Binder Variants Against the CYTH Domain-Containing Protein of Roseitalea porphyridii

The target is the CYTH domain-containing protein from Roseitalea porphyridii, possibly one domain of it.

Target sequence: MAREIERKFLVVSDGWRPGARPVGRLRQGYLTEGSPSLRVRVKDGDKAQLTIKLGQGLTRDEYEYEIPIGDGEHLLAACEGRLVDKTRHLHDAGGDRAWEIDVYHGPLDGLVTAELELTDENEPVPDADWLGKELTGDPRWSNAELATKGAPVRLPPKGKDQP

Starting binder, a 63-residue minibinder and the first working design: MKRSPIEFFKEAAEILKEELEENPNGNILRSYKILAEIFERRFKEDGDEESLEIVREQAKKLR

This is the structural model for those sequences.
Amino acid sequence: MAREIERKFLVVSDGWRPGARPVGRLRQGYLTEGSPSLRVRVKDGDKAQLTIKLGQGLTRDEYEYEIPIGDGEHLLAACEGRLVDKTRHLHDAGGDRAWEIDVYHGPLDGLVTAELELTDENEPVPDADWLGKELTGDPRWSNAELATKGAPVRLPPKGKDQP
Amino acid sequence: MKRSPIEFFKEAAEILKEELEENPNGNILRSYKILAEIFERRFKEDGDEESLEIVREQAKKLR
Repeated sequence: MAREIERKFLVVSDGWRPGARPVGRLRQGYLTEGSPSLRVRVKDGDKAQLTIKLGQGLTRDEYEYEIPIGDGEHLLAACEGRLVDKTRHLHDAGGDRAWEIDVYHGPLDGLVTAELELTDENEPVPDADWLGKELTGDPRWSNAELATKGAPVRLPPKGKDQP
Repeated sequence: MKRSPIEFFKEAAEILKEELEENPNGNILRSYKILAEIFERRFKEDGDEESLEIVREQAKKLR
């Protein structure tokens, strides 16, 4: 059982892009509509994995299981209407930590989020001028609910078509 | 450590079963059938007949 502690924020400007590097395109399908969640993820069309996430709030238990890529694509096809498509980037957060900055595509165009994994629930989070409202612990901003219900607010217009 | 393949399957199946009981949904059922096929193939390849039978019994209970 792997324990995951994360803080999550909206990203409200592009100031992060010069210092970031791409990780890859993540296509995710949710086999369930809420919590606990079961999802398939295909990264760049190369690797597929299943993930179970248990719990609520900033600390959640996570289990992963790798599957053949063909099976991952087959499961994604079965998740119509419950999909997330995003490009992940990394940006330095100090102290050997990195922001995971996700740029969403398709029905979630215009959404950009930043997540920081922590070693301790009380660890302070660095400030940055491109961070907006904190989303941590709000289930409406979980990827499972984003996939099935869309964003809980009107998203800003997508800027330039960037990865 | 990681969960064994059968332990992962059992947890995933329980999650899907609970979801179906609360919100019957053909897409969730289809996802469960595909999940079962993935793990059946794994256990056939491994020669793990006990796990294979567990997967088959679980899939049968959901039609």

The structures described here are computed, not measured, and each effect on binding is likewise a calculation, based on how a structure prediction model scored the interface.

1. The first variant carries a single mutation, Arg42→Leu, in the binder's second helix. Predicted binding is far weaker, and the starting design remains the working design. In that design, Arg42 hydrogen-bonds to the target's Tyr65, a strand residue. With Leu42 the model no longer places the binder with confidence, so no new contacts can be read. A likely reason is that leucine, being nonpolar, cannot replace the hydrogen bond that arginine makes.

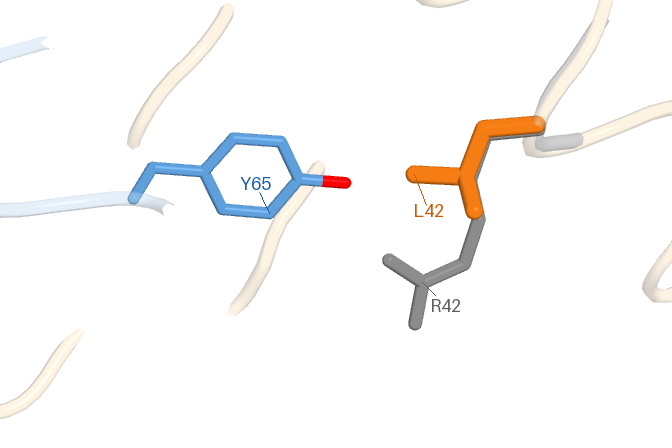
Close-up of Arg42→Leu, with the variant laid onto the earlier design's pose; the old side chain is gray, the new one orange and the target's Tyr65 blue. In every panel, a dashed line is a polar contact in that particular model; a bond that most other predictions lack is treated as absent in the text.

2. The next variant combines Pro5→Ser/Arg30→His/Phe39→Leu, the first in helix 1 and the others in helix 2. Together they are predicted to destabilize the complex severely, and the working design is unchanged. Before mutation, Pro5 packs against the target's Tyr65, Arg30 against its Ala78, and Phe39 against its Leu50 and Tyr65. No reliable placement is predicted afterwards. Losing the aromatic ring at position 39 may contribute, but the three changes cannot be separated here.

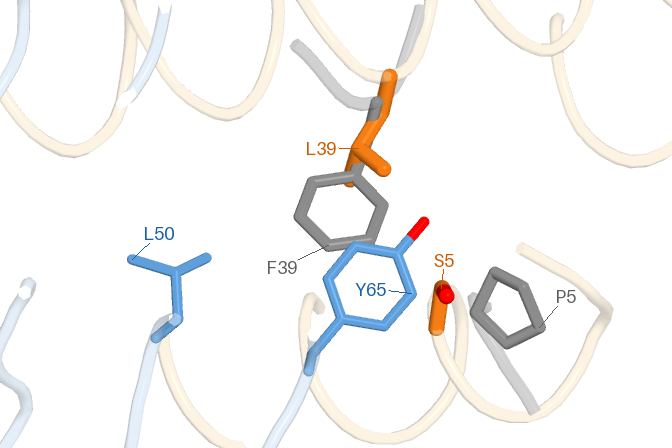
Close-up of Pro5→Ser and Phe39→Leu, with the variant laid onto the earlier design's pose and the target's Leu50 and Tyr65 drawn.

3. Here the mutations are Met1→Gln/Ile15→Met/Ser31→Ile, in the N-terminal loop, helix 1 and helix 2. The modelled interaction gets stronger, and this variant becomes the working design. Gln1 now pairs with the target's Met1, backbone to backbone, and packs against it. At position 15, contact with the target's Pro36 and Ile52 widens to include Ser37 and Leu38. Residue 31 still packs on the target's Leu31, now through a larger, nonpolar side chain. Elsewhere, the binder's Asn27 gains a hydrogen bond to the backbone of the target's Ala78, while Arg3 loses its hydrogen bond to Tyr63. Added nonpolar contact probably helps, though the share of each mutation is unknown.

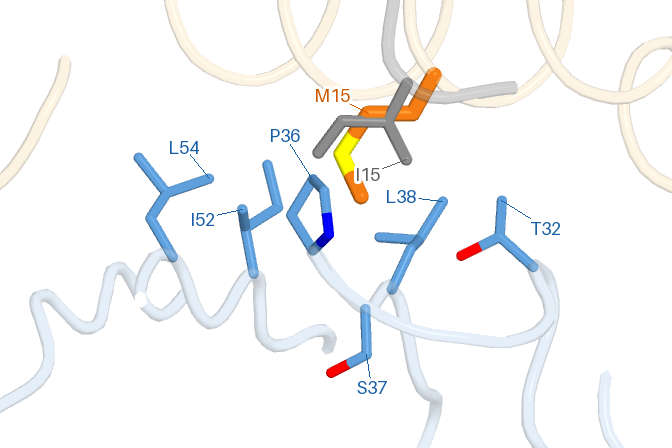
Close-up of Ile15→Met, with the target's Thr32, Pro36, Ser37, Leu38, Ile52 and Leu54 drawn.

4. Three helix 2 mutations follow: Asn27→Gln/Ile31→Met/Ile34→Leu. The complex is predicted to be much less stable, so the variant is set aside. Residue 27 loses its hydrogen bond to the backbone of the target's Ala78, and residue 31 its packing on Leu31. Residue 34, which had packed on the target's His74 and Leu75, is left without a lasting contact. The binder's Glu19 also loses a hydrogen bond to the backbone of Glu33. Isoleucine and leucine are equal in size but differ in shape, which may matter at position 34; this variant alone cannot show it.

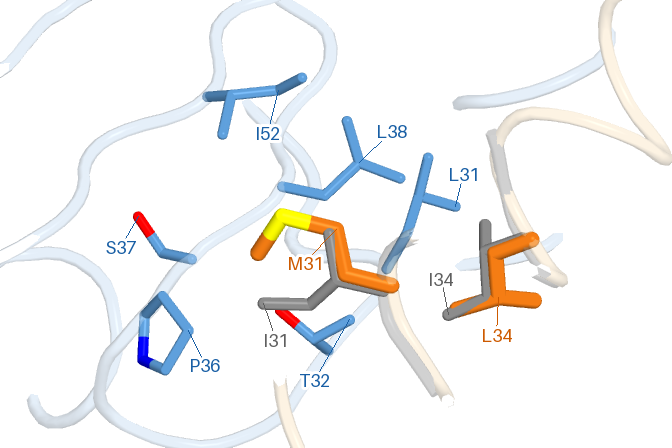
Close-up of Ile31→Met and Ile34→Leu, with the old binder laid onto the new pose and the target's Leu31, Thr32, Pro36, Ser37, Leu38 and Ile52 drawn.

5. This variant has Lys2→Arg/Phe8→Gln/Met15→Ile, one loop mutation and two in helix 1. Predicted binding is much weaker, and the working design stands. Arg2 does form a salt bridge with the target's Glu66. Phe8, however, had packed across seven target residues, from Leu38 through the strand residues Leu50, Thr51, Ile52, Tyr63, Glu64 and Tyr65; Gln8 keeps only Tyr65. Residue 15 exchanges its four contacts for Tyr63 alone, and the whole binder docks differently. Polar glutamine is probably a poor substitute on this largely nonpolar surface, although Met15→Ile changes at the same time.

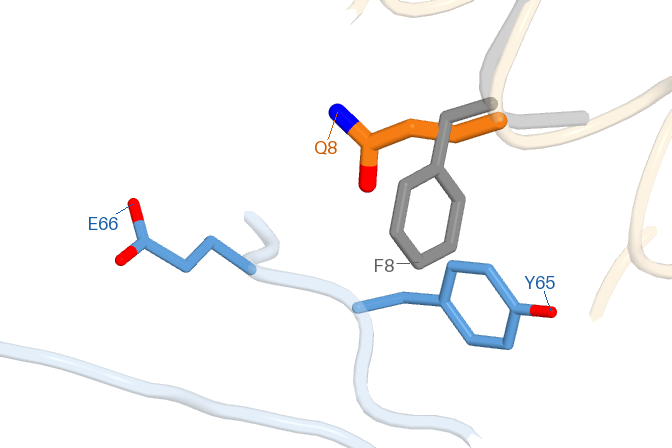
Close-up of Phe8→Gln, with the old binder laid onto the new pose and the target's Tyr65 and Glu66 drawn.

6. Asn27→Gln now appears alone, near the start of helix 2. The modelled interaction gets stronger, and the variant becomes the working design. Asn27 had made one hydrogen bond to the backbone of the target's Ala78. Gln27 bonds to the backbones of both Ala78 and Glu80 and also packs on Arg82, all in a target loop. The longer side chain plausibly allows this extra reach. Around it, Arg3 regains its hydrogen bond to the target's Tyr63, Glu19 gains a salt bridge with Arg82, and Arg30 gives up its packing on Ala78.

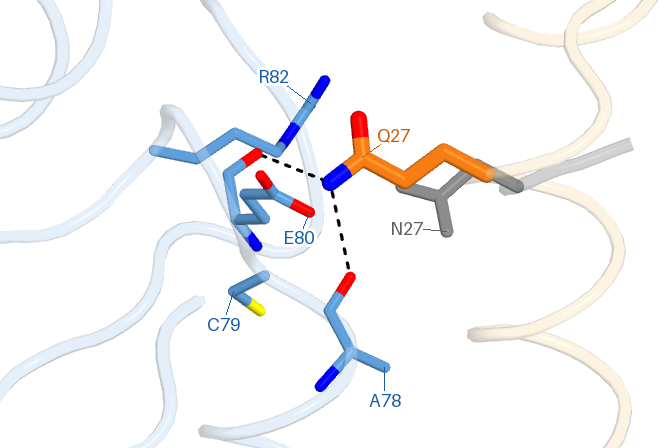
Close-up of Asn27→Gln, with the target's Ala78, Cys79, Glu80 and Arg82 drawn.

7. The mutations Phe8→Met/Ile28→Val/Ile34→Leu come next, one in helix 1 and two in helix 2. They are predicted to destabilize the complex strongly, and the working design is kept. Met8 retains only Tyr65 of the six target residues that Phe8 covers. Residue 28 has only marginal contacts before and after, while Leu34 leaves the target's His74 and Leu75 for Leu31 and Leu38. The binder shifts to another pose. Loss of the aromatic ring at position 8 may be involved, but residue 34 changes too.

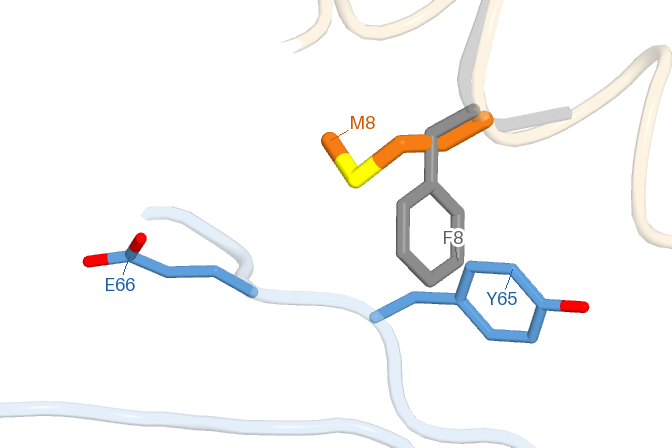
Close-up of Phe8→Met, with the old binder laid onto the new pose and the target's Tyr65 and Glu66 drawn.

8. In Phe8→Met/Ile28→Val/Glu45→Ala, position 34 keeps its isoleucine. The predicted interaction is again far weaker, and nothing is carried forward. Met8 once more holds only the target's Tyr65, and the docking changes. Val28 moves from slight contact with the target's Leu31 and Arg82 to packing on Pro36. Residue 45, late in helix 2, has no steady target contact in either form, so its change offers no direct explanation. The reduced contact at position 8 is the more visible loss.

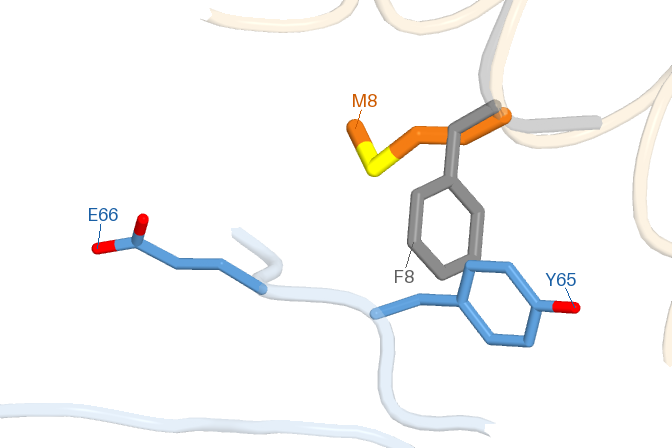
Close-up of Phe8→Met, with the old binder laid onto the new pose and the target's Tyr65 and Glu66 drawn.

9. Met15→Ile is made alone in helix 1. Predicted binding drops greatly, leaving the working design in place. Met15 packs on the target's Pro36, Ser37, Leu38 and Ile52; Ile15 packs only on Tyr63, in a different overall pose. The flexible methionine may suit this patch better now that the surrounding residues have changed. Isoleucine is not excluded in every context, because the starting design carries it at this position and is still placed at the same site.

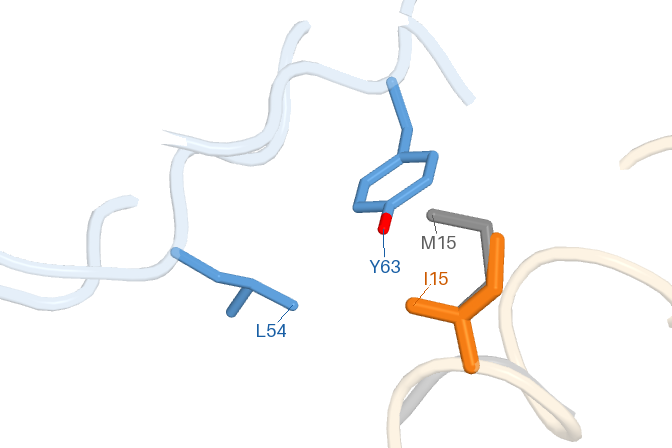
Close-up of Met15→Ile, with the old binder laid onto the new pose and the target's Leu54 and Tyr63 drawn.

10. Phe8→Met is the only change in this variant. The complex is predicted to become much less stable, and the working design holds. Phe8 touches the target's Leu38, Leu50, Ile52, Tyr63, Glu64 and Tyr65, whereas Met8 keeps Tyr65 alone as the binder settles elsewhere. This isolates the mutation: in the present working design, it is enough to cause the loss. Methionine is nonpolar too, so the missing aromatic ring is the likelier cause.

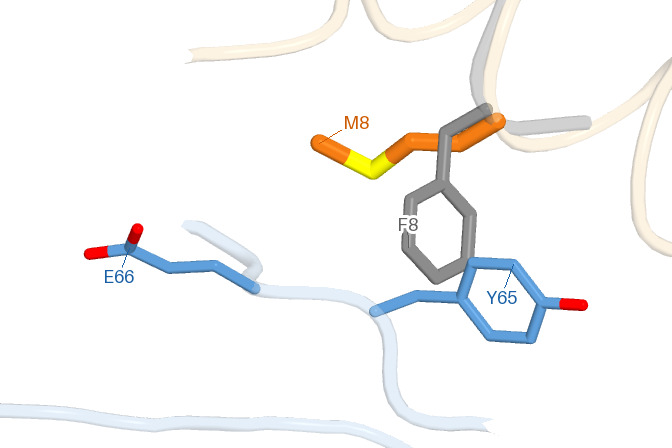
Close-up of Phe8→Met, with the old binder laid onto the new pose and the target's Tyr65 and Glu66 drawn.

11. Arg3→Ile lies in the loop before helix 1. Predicted binding is essentially unchanged, and the working design is retained. Arg3 both hydrogen-bonds to and packs on the target's Tyr63; Ile3 keeps the packing but not the hydrogen bond. Gln27 also loses its packing on the target's Arg82. Nonpolar contact with the tyrosine ring may offset the lost polar contact.

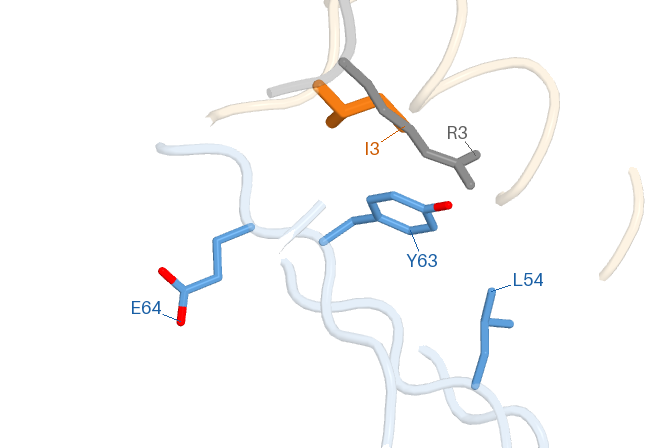
Close-up of Arg3→Ile, with the target's Leu54, Tyr63 and Glu64 drawn.

12. Arg3→Ile is now joined with Phe8→Met/Ile28→Val. The modelled interaction is about as strong as before, so the working design does not change. Ile3 packs on the target's Tyr63 and Tyr65. Met8 this time keeps Leu50, Ile52 and Tyr65, and Val28 has the same marginal contacts as Ile28. The added nonpolar contact from Ile3 may help the binder tolerate Met8, but the contacts do not prove it.

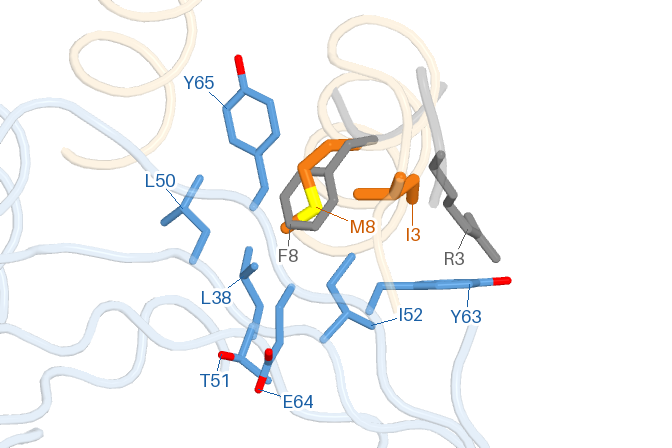
Close-up of Phe8→Met and Arg3→Ile, with the target's Leu38, Leu50, Thr51, Ile52, Tyr63, Glu64 and Tyr65 drawn.

13. The combination Arg3→Ile/Glu21→Ala/Glu45→Ala changes the loop and both helices. It has no appreciable effect on predicted binding, and the working design stays. Ile3 again keeps its packing on the target's Tyr63 without the hydrogen bond. Residues 21 and 45 have no steady target contact, whether glutamate or alanine. Removing their charges therefore costs no direct contact, which fits the neutral result.

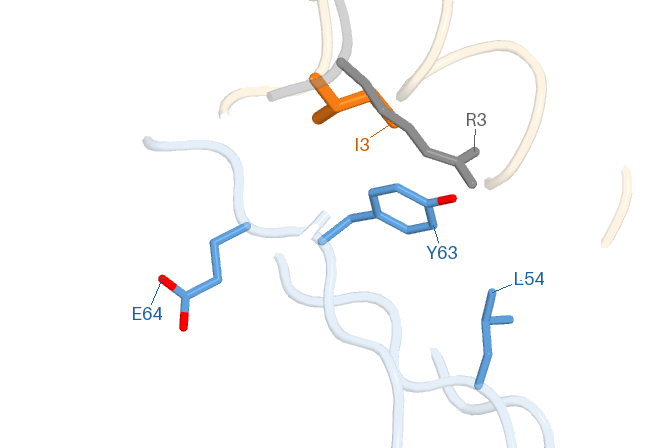
Close-up of Arg3→Ile, with the target's Leu54, Tyr63 and Glu64 drawn.

14. Arg3→Ile/Glu22→Lys/Gly26→Pro places two mutations around the junction between the helices. Predicted binding remains level, and the working design is not replaced. Residue 3 behaves as before, trading a hydrogen bond for packing alone on the target's Tyr63. Neither position 22 nor position 26 has a lasting target contact before or after. Even a reversal of charge at residue 22 appears to matter little, probably because it lies away from the target.

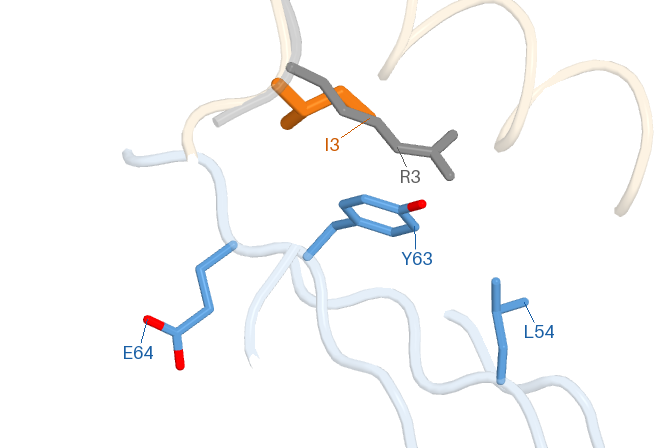
Close-up of Arg3→Ile, with the target's Leu54, Tyr63 and Glu64 drawn.

15. Ile34→Leu is tested alone in helix 2. Predicted binding becomes much weaker, and the working design is kept. Ile34 packs on His74 and Leu75 in a target helix; Leu34 instead meets the target's Leu31 and Leu38 in a changed pose. Since both side chains are nonpolar and equal in size, shape is the probable difference. The mutation alone is sufficient for the loss here.

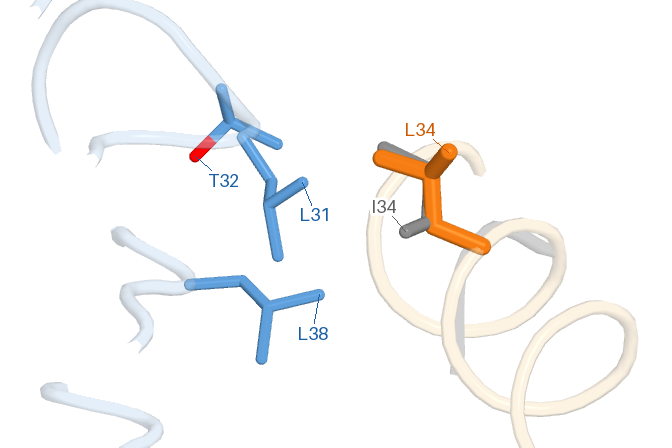
Close-up of Ile34→Leu, with the old binder laid onto the new pose and the target's Leu31, Thr32 and Leu38 drawn.

16. Three helix 1 residues change in Glu11→Ser/Met15→Gln/Leu16→Val. The complex is predicted to be greatly destabilized, and the working design remains. Glu11 packs on the target's Ile52, Met15 on Pro36, Ser37, Leu38 and Ile52, and Leu16 on Leu31, Thr32 and Leu38. The variant has no trustworthy placement. Polar Gln15 and the smaller Val16 would both be expected to weaken nonpolar packing, but their effects are not separated.

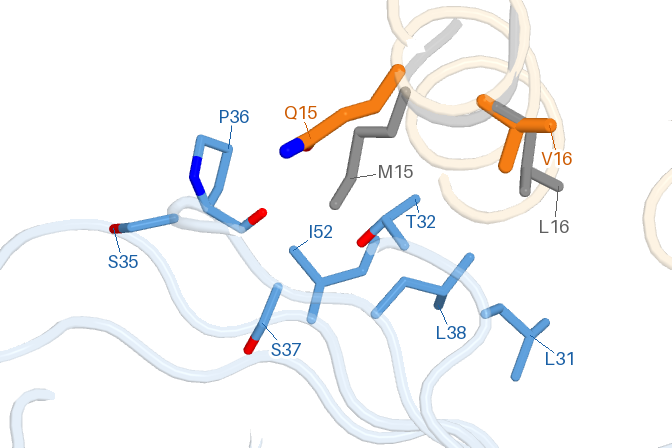
Close-up of Met15→Gln and Leu16→Val, with the variant laid onto the earlier design's pose and the target's Leu31, Thr32, Ser35, Pro36, Ser37, Leu38 and Ile52 drawn.

17. Phe39→Met is a single mutation in helix 2. The modelled interaction weakens sharply, so the working design stands. Phe39 packs on the target's Leu50 and Tyr65, while Met39 has no steady contact and the binder docks differently. As methionine is also nonpolar, the loss of aromatic character is a reasonable explanation.

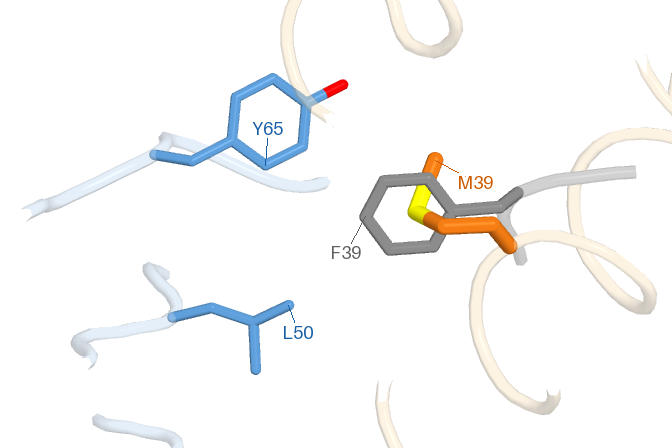
Close-up of Phe39→Met, with the target's Leu50 and Tyr65 drawn.

18. Ala12→Gly removes a single methyl group from helix 1. It is predicted to destabilize the complex strongly, and the working design persists. Ala12 packs on the target's Leu38; Gly12 has only a faint contact with Tyr63 in a new pose. Glycine lacks the nonpolar methyl group and also tends to loosen helices, so either effect could contribute.

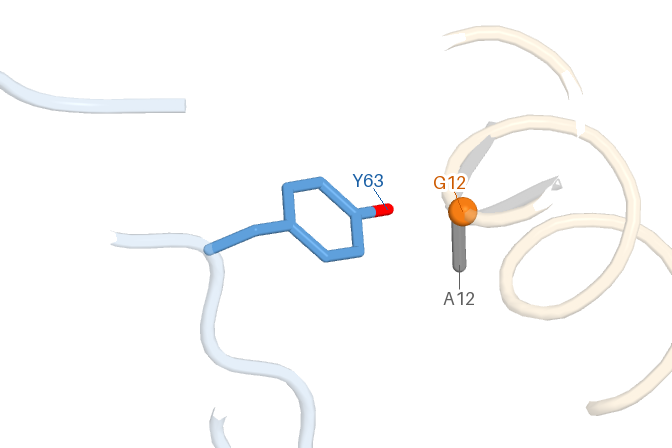
Close-up of Ala12→Gly, with the old binder laid onto the new pose and the target's Tyr63 drawn.

19. Arg30→Val replaces a charged helix 2 residue with a nonpolar one. Predicted binding is weaker, though the loss is less severe than in many variants above, and the working design is retained. Arg30 has no steady target contact here, and Val30 only grazes the target's Thr32. The binder nevertheless takes another pose. The contacts do not explain why.

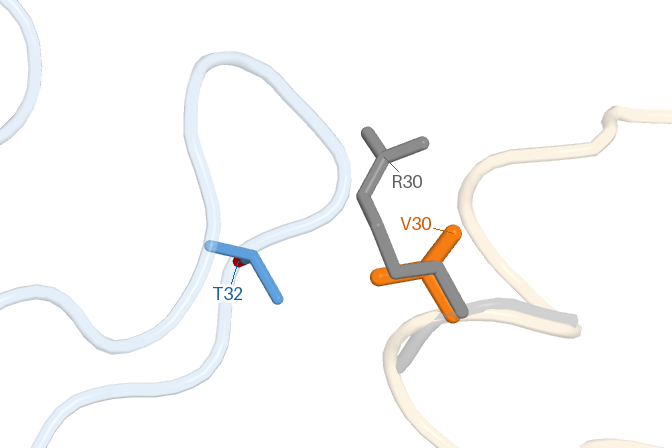
Close-up of Arg30→Val, with the old binder laid onto the new pose and the target's Thr32 drawn.

The overall best is the variant of paragraph 6, which differs from the starting design by Met1→Gln/Ile15→Met/Asn27→Gln/Ser31→Ile and is predicted to bind more strongly than it.

Final design: QKRSPIEFFKEAAEMLKEELEENPNGQILRIYKILAEIFERRFKEDGDEESLEIVREQAKKLR

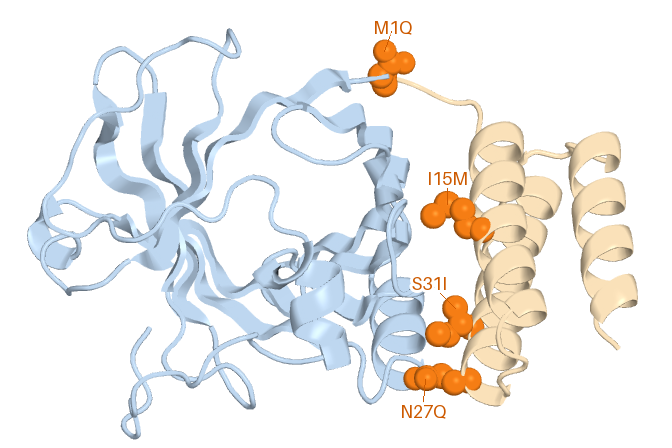
The whole final complex, with the target pale blue, the binder pale orange and the side chains that differ from the start shown as orange spheres.

What this target wants from a binder, as far as these predictions go, is two helices that present nonpolar side chains, with polar groups at selected edges. Phe8 and Phe39 cover the strand surface around the target's Leu50 and Tyr65. The predictions favor aromatic residues at both positions: methionine alone is costly at either, although Met8 is tolerated alongside Ile3 and Val28.

Position 12 favors alanine over glycine. Position 15 favors methionine in the final design, where it spans the target's Pro36 to Leu38 and Ile52; isoleucine is acceptable in the starting design but not later. Position 34 favors isoleucine, facing the target's His74 and Leu75, and leucine should be avoided there. Ile31 and Gln1 belong to a favorable combination, so their individual value remains uncertain.

Polar contacts matter where they have a partner. Gln27 suits the exposed backbone at the target's Ala78 and Glu80, and Arg42 suits Tyr65, where leucine fails in the starting design. At position 3, arginine and isoleucine are predicted to serve about equally well against Tyr63. Arg30 is best kept, even though its role is unclear.

Positions 21, 22, 26 and 45 make no steady target contact. The changes tried there do little in combinations that hold the binding pose, so they offer more freedom than the positions that carry the interface.